# Side-chain substitutions in a nanobody against YdaS

The starting design was a 125-residue nanobody modelled against YdaS, a Cro-superfamily DNA-binding transcriptional regulator from Sphingomonadaceae. Residues are numbered sequentially along each chain, without an antibody numbering scheme.

Target sequence: MNQKSPMVVTAPRIAEALGSQSALARLCGVSQQSVSKWVLRNKELPAEHVLAVEHATGISRHDLRPDIYPREASAAAGDDRIEGVRP

Starting nanobody: QVQLVESGGGVVQPGRSLRLSCAASGSISSFDSVGWYRQAPGKQRELVASIFSLLGSTNYADSVKGRFTISRDNSKNTMYLQMNSLKPEDTAVYYCYAFRLPSADSPDGRYKNYWGQGTQVTVSS

The predicted pose of the binder on its target:
Amino acid sequence: MNQKSPMVVTAPRIAEALGSQSALARLCGVSQQSVSKWVLRNKELPAEHVLAVEHATGISRHDLRPDIYPREASAAAGDDRIEGVRP
Amino acid sequence: QVQLVESGGGVVQPGRSLRLSCAASGSISSFDSVGWYRQAPGKQRELVASIFSLLGSTNYADSVKGRFTISRDNSKNTMYLQMNSLKPEDTAVYYCYAFRLPSADSPDGRYKNYWGQGTQVTVSS
Repeated sequence: MNQKSPMVVTAPRIAEALGSQSALARLCGVSQQSVSKWVLRNKELPAEHVLAVEHATGISRHDLRPDIYPREASAAAGDDRIEGVRP
Repeated sequence: QVQLVESGGGVVQPGRSLRLSCAASGSISSFDSVGWYRQAPGKQRELVASIFSLLGSTNYADSVKGRFTISRDNSKNTMYLQMNSLKPEDTAVYYCYAFRLPSADSPDGRYKNYWGQGTQVTVSS
């Protein structure tokens, strides 16, 4: 099912925020071909890259994957205690 | 080696203001993104505000829009978070961060994260 909420930020807009598809590919550690397919297909960001993209761009995890990180009114189930690993 | 040091935290009453500072040991203009996260007890660490240097854009969490302002002074290698109209739900440890995208020219090809040690902000009546 390819329906997406109007509020979801998908790969084309993420690449635009980073300035290029190649910047997104480097950030995610994937090939530019993979990112090109994400952009062509208007895909949501894969879950494993959400926090890195939030950190890099300021685009909220709640806008990137609201299915994983619901907005505050319903966010209690999305508590991520393990994100506390620090550099 | 980059070090980030926060200051300006404290205990204040609701409705008051605080200004957080984050001093960097290296050039703050060399980072692709700089900003602030916060973590309250029992909650996930959340983004508060950021500046993405390539596009000059700023981003804010919905819960702080209109109340908090991020800024930076490259000549002082310092960024700031002005926090107005503070609420009890703003109580948290605040961390500054800096981020570099992977360089196409680098053999490493890795992004780099830098975090401060944190400063406590407590808003209580």

The nanobody sat across two helical patches of the target. Around the target's His55 and Ala56, it placed Ser33 from CDR1, Tyr97 and Phe99 from CDR3, and framework residues Tyr37 and Trp115. CDR3 also covered the target's Arg26 and Leu27, while CDR2 reached Ala17, Leu18, Thr57 and Gly58.

All structures and outcomes here were computed, so they are plausible predictions that no measurement has verified. Each round modified the baseline, meaning the best design so far.

## Round 1: F99P and Y111N

F99P with Y111N was strongly disfavored by the calculation. In CDR3, Phe99 had rested against the target's Leu27, His55 and Ala56, and Tyr111 against Leu27. The variant had no reliable docking position, plausibly because neither proline nor asparagine could replace the aromatic cover over this partly hydrophobic patch.

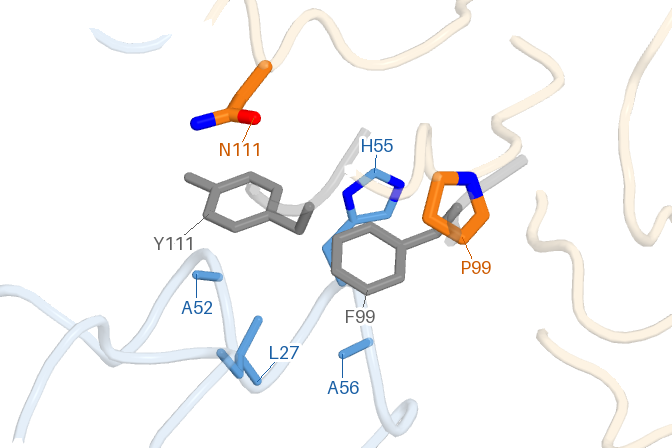
F99P and Y111N overlaid on the earlier pose near Leu27, Ala52, His55 and Ala56, with old side chains gray, new ones orange and target residues blue. Here and below, any dashes link polar atoms that lie close in one sampled model; the discussion ignores those that don't recur across predictions.

## Round 2: S53I, A98V and S103E

Together, S53I, A98V and S103E gave an expected stronger binder, which became the baseline. Binder positions 53 (CDR2) and 98 (CDR3) had no lasting target contact before or after, and Glu103, like the serine, only grazed the target's Arg26. The binder's Ser33 moved its hydrogen bond from the backbone of His55 to that of Ala56. These contacts did not explain the gain.

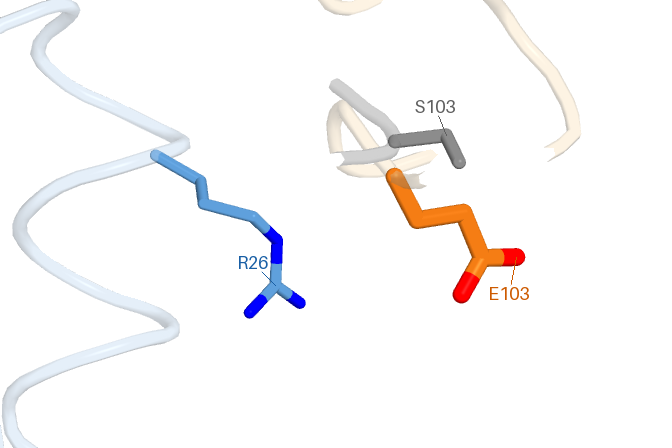
S103E beside the target's Arg26, with the old binder overlaid on the new pose.

## Round 3: Y97H, E103Q and Y111V

The calculation heavily disfavored Y97H, E103Q and Y111V. Tyr97 had lain against the target's His55 and hydrogen-bonded to its backbone, Tyr111 had covered Leu27 and Ala52, and Glu103 was peripheral. Shortening both tyrosines may explain why no dependable complex emerged.

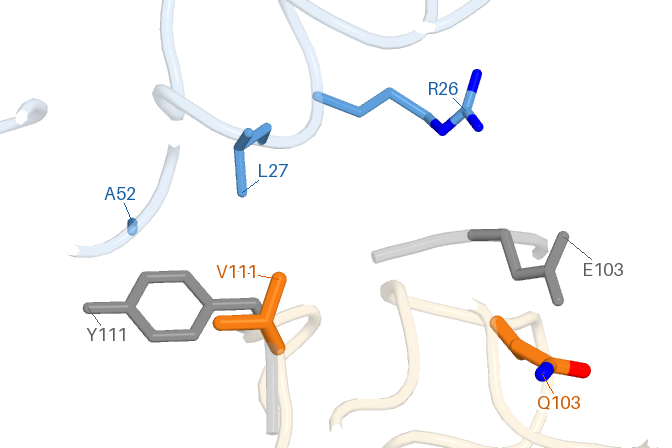
Y111V and E103Q overlaid on the earlier pose near Arg26, Leu27 and Ala52.

## Round 4: S33F and F52L

S33F with F52L was expected to bind far more weakly. Ser33 had fitted against the target's Ala56 and bonded to its backbone, while Phe52 in CDR2 touched Leu18. The variant's placement was uncertain. Phenylalanine lacks serine's hydroxyl and might have crowded the site, while leucine might have reached Leu18 less well.

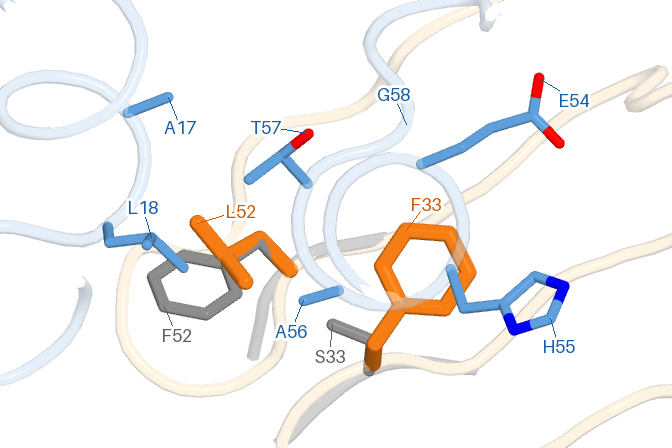
F52L and S33F overlaid on the earlier pose near Ala17, Leu18 and Glu54 through Gly58.

## Round 5: S50E and F52H

The CDR2 pair S50E and F52H was also sharply disfavored, leaving no credible pose. Ser50 had brushed the target's Thr57 and Gly58, where glutamate may have been too bulky. Histidine at 52 offered the target's Leu18 a more polar partner than phenylalanine.

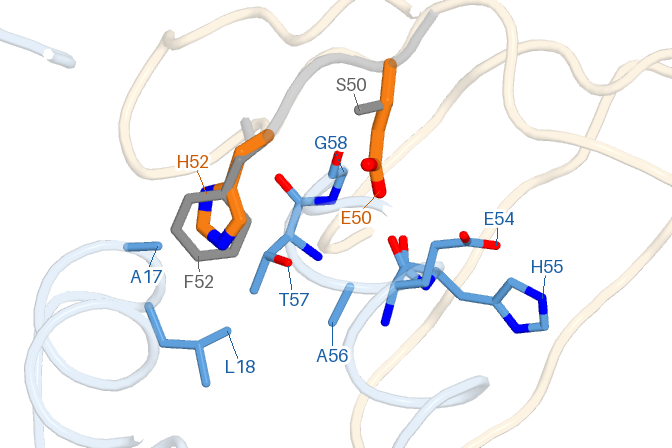
F52H and S50E overlaid on the earlier pose near Ala17, Leu18 and Glu54 through Gly58.

## Round 6: S50Q and N59S

With S50Q and N59S, predicted binding was much weaker. Asn59 in CDR2 had hydrogen-bonded to the target's Thr57 backbone and lain against Gly58. Serine may have been too short for that bond, or glutamine too large at neighboring position 50. The model could not settle on an arrangement.

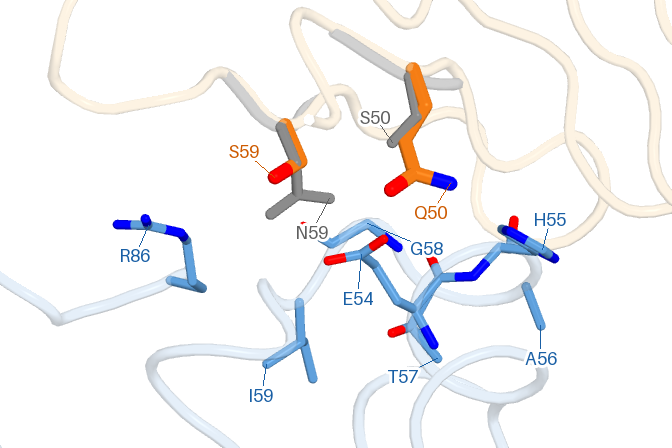
S50Q and N59S overlaid on the earlier pose near Glu54 through Ile59 and Arg86.

## Round 7: F99M and Y111L

F99M and Y111L were strongly disfavored, and docking became unreliable. Both replacements were hydrophobic, but they removed the rings covering the target's Leu27, Ala52, His55 and Ala56. This suggested that shape mattered as well as hydrophobicity at one or both positions.

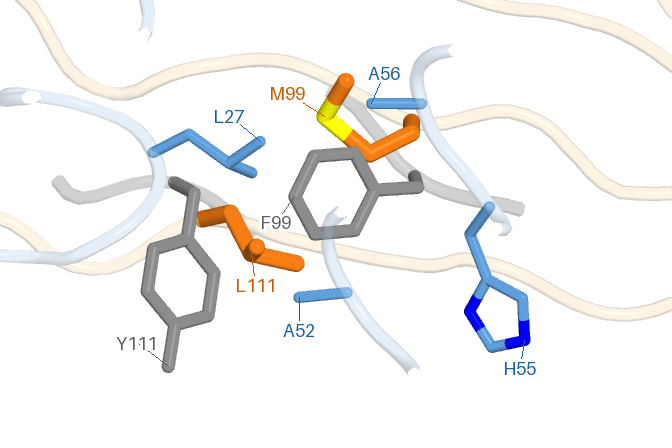
F99M and Y111L near Leu27, Ala52, His55 and Ala56.

## Round 8: S50T, F99T and P102Q

A far weaker binder was expected from S50T, F99T and P102Q. Besides shrinking Phe99 and adding a methyl near the target's Thr57, this removed Pro102, which had touched Arg26 and Leu27 and hydrogen-bonded to Arg26 through its backbone. Losing proline's rigidity may have contributed to the uncertain pose.

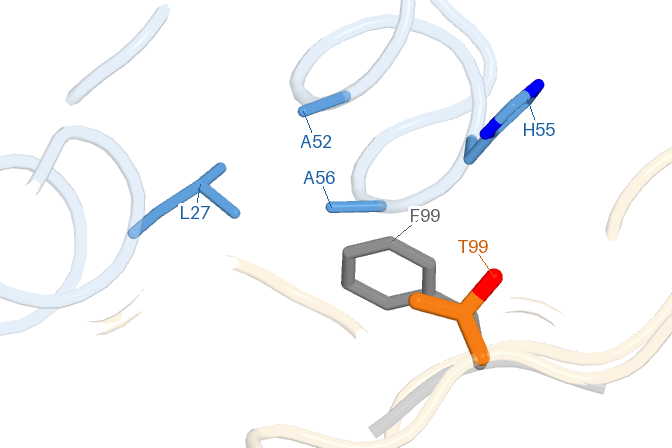
F99T overlaid on the earlier pose near Leu27, Ala52, His55 and Ala56.

## Round 9: Y97Q, F99I and Y111F

Y97Q, F99I and Y111F fared much worse in the calculation, yielding no trustworthy complex. Position 111 kept a ring, but both CDR3 rings against the target's His55 were gone, which seemed the likelier cause.

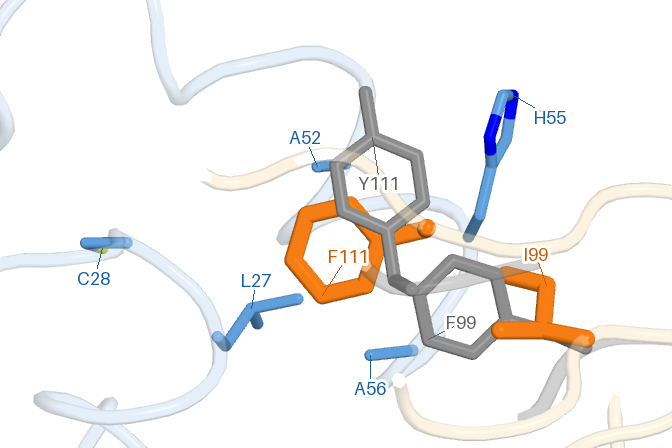
Y111F and F99I overlaid on the earlier pose near Leu27, Cys28, Ala52, His55 and Ala56.

## Round 10: L55K and N113L

The calculation favored L55K with N113L, and both were carried forward. In CDR2, Leu55 had only skimmed the target's Glu16, Ala17 and Gly19, whereas Lys55 hydrogen-bonded to the Glu16 backbone. In CDR3, Leu113 traded asparagine's hydrogen bond to the target's His55 for nonpolar contact with it. Either the new polar link or the added packing could have helped.

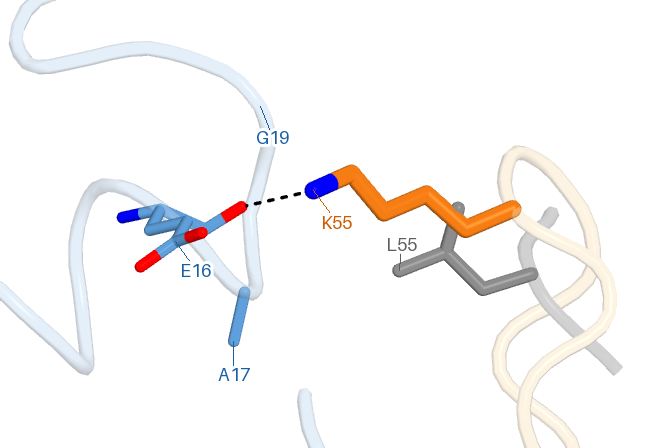
L55K near Glu16, Ala17 and Gly19.

## Round 11: V34I, L54A and A104E

V34I, L54A and A104E produced an expected stronger binder and a new baseline. Glu104 in CDR3 kept alanine's contact with the target's Arg26 and added a salt bridge. Position 34 in CDR1 stayed out of contact, and Ala54 in CDR2 gave up a faint touch on Leu18. Charge pairing was the most visible explanation, although it was not tested alone.

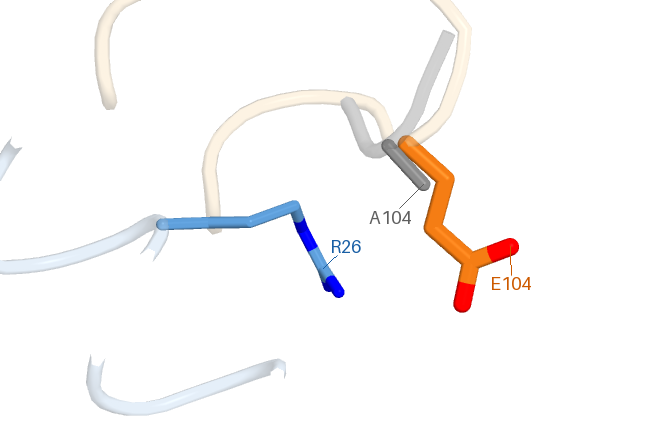
A104E beside the target's Arg26.

## Round 12: G56S and R100K

G56S and R100K left predicted binding essentially unchanged, so the baseline stayed. Neither binder position, one in CDR2 and one in CDR3, engaged the target steadily before or after.

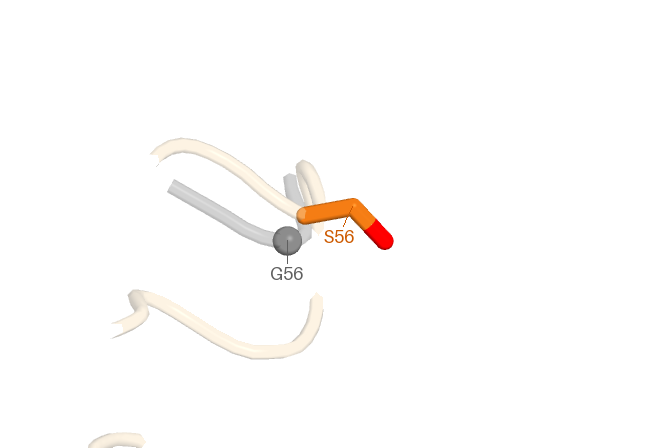
G56S, with no target residue close enough to draw.

## Round 13: T58I, V98A and E103D

The calculation was indifferent to T58I, V98A and E103D, which were not kept. Binder positions 58 and 98 remained out of contact, and the shorter Asp103 lost a marginal approach to the target's Arg26. Reverting position 98 without evident cost hinted that valine was not essential.

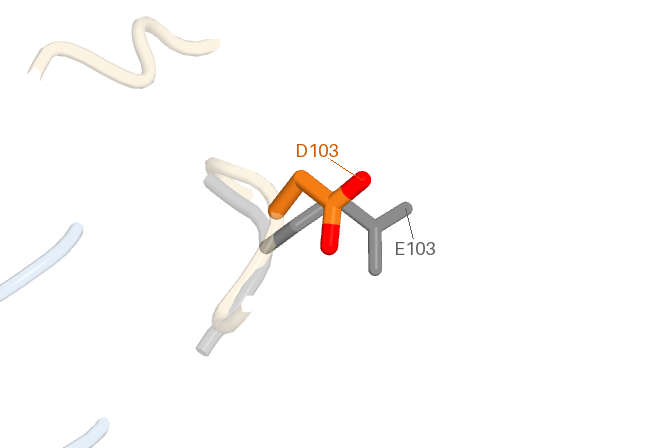
E103D, with no target residue close enough to draw.

## Round 14: N59L, F99Q and E103Q

N59L, F99Q and E103Q were heavily disfavored, with no convincing placement. Leucine could not make Asn59's side-chain hydrogen bond to the target's Thr57, and glutamine put a polar group where Phe99 had met Leu27 and Ala56. Either probably mattered more than neutralizing the peripheral Glu103.

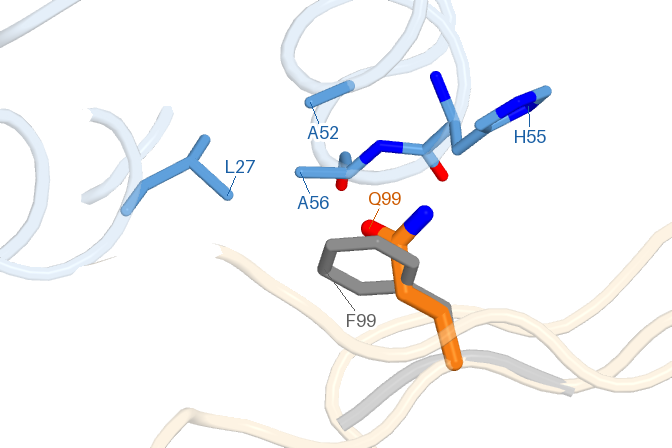
F99Q overlaid on the earlier pose near Leu27, Ala52, His55 and Ala56.

## Round 15: K55R, E104D and Y111M

K55R, E104D and Y111M gave an expected weaker binder. Arg55 lost the bond to the target's Glu16 backbone, and Asp104 lost the salt bridge, only grazing Arg26. Met111 still contacted Leu27 and Ala52. Preserving charge was apparently insufficient when side-chain reach and geometry changed.

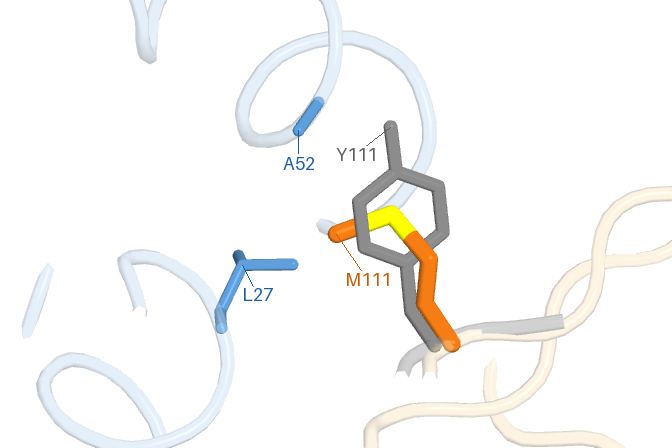
Y111M near Leu27 and Ala52.

## Round 16: S33L, K55Y and L113H

Predicted binding fell steeply with S33L, K55Y and L113H, and the pose became doubtful. The replaced residues had bonded to the target's Ala56 and Glu16 backbones and lain against His55, respectively. As in round 4, a bulky hydrophobic residue at binder position 33 may have fitted poorly.

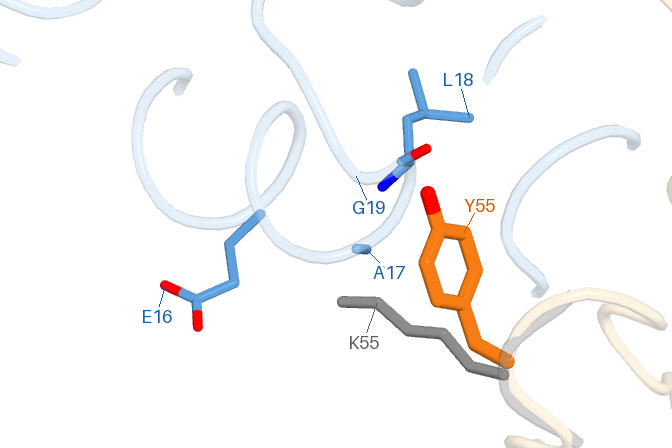
K55Y overlaid on the earlier pose near Glu16 through Gly19.

## Round 17: F99I, L101W and Y111M

The calculation strongly disfavored F99I, L101W and Y111M, finding no reliable fit. All three original residues had contacted the target's Leu27. Because Met111 had been compatible with docking in round 15, suspicion fell on losing the Phe99 ring or enlarging Leu101.

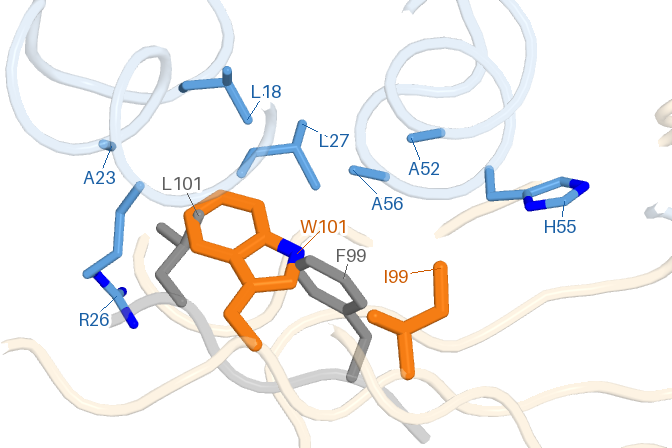
L101W and F99I near Leu18, Ala23, Arg26, Leu27, Ala52, His55 and Ala56.

## The final design

The best design came from round 11 and carried V34I, S53I, L54A, L55K, A98V, S103E, A104E and N113L. Its interface was modelled with confidence, and it was expected to be a far stronger binder than the start.

Final nanobody: QVQLVESGGGVVQPGRSLRLSCAASGSISSFDSIGWYRQAPGKQRELVASIFIAKGSTNYADSVKGRFTISRDNSKNTMYLQMNSLKPEDTAVYYCYVFRLPEEDSPDGRYKLYWGQGTQVTVSS

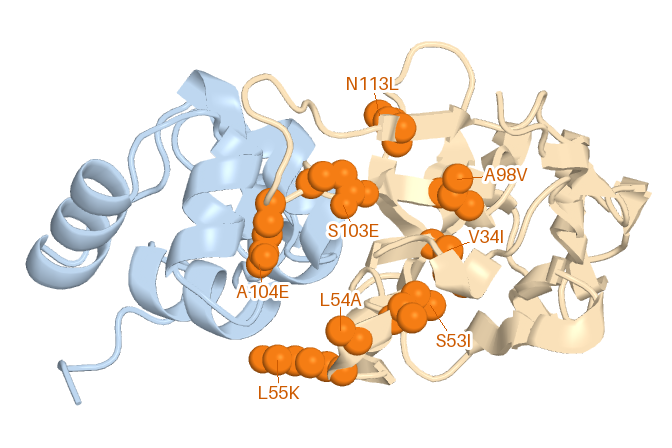
The final complex, with the target pale blue, the binder pale orange and side chains differing from the start as orange spheres.

## What this target wants from a binder

The predictions favor aromatic and hydrophobic cover over the target's Leu27, Ala52, His55 and Ala56, supplied by the binder's Tyr97, Phe99, Leu101, Pro102, Tyr111, Leu113 and Trp115, with Phe52 against Leu18. The framework also contributes Tyr37 at Glu54 and His55, Leu47 at Glu54 and Gly58, and the Arg45 backbone at Arg61.

Around that core, they favor polar side chains of the appropriate length: Ser33, Asn59 and Lys55 for the target's Ala56, Thr57 and Glu16 backbones, and Glu104 for Arg26.

They argue against replacing the rings at binder positions 52, 97 and 99, enlarging Ser33 or Ser50, or assuming that residues of like charge are interchangeable at contact sites. Because substitutions always came in groups, these single-position preferences remain inferences.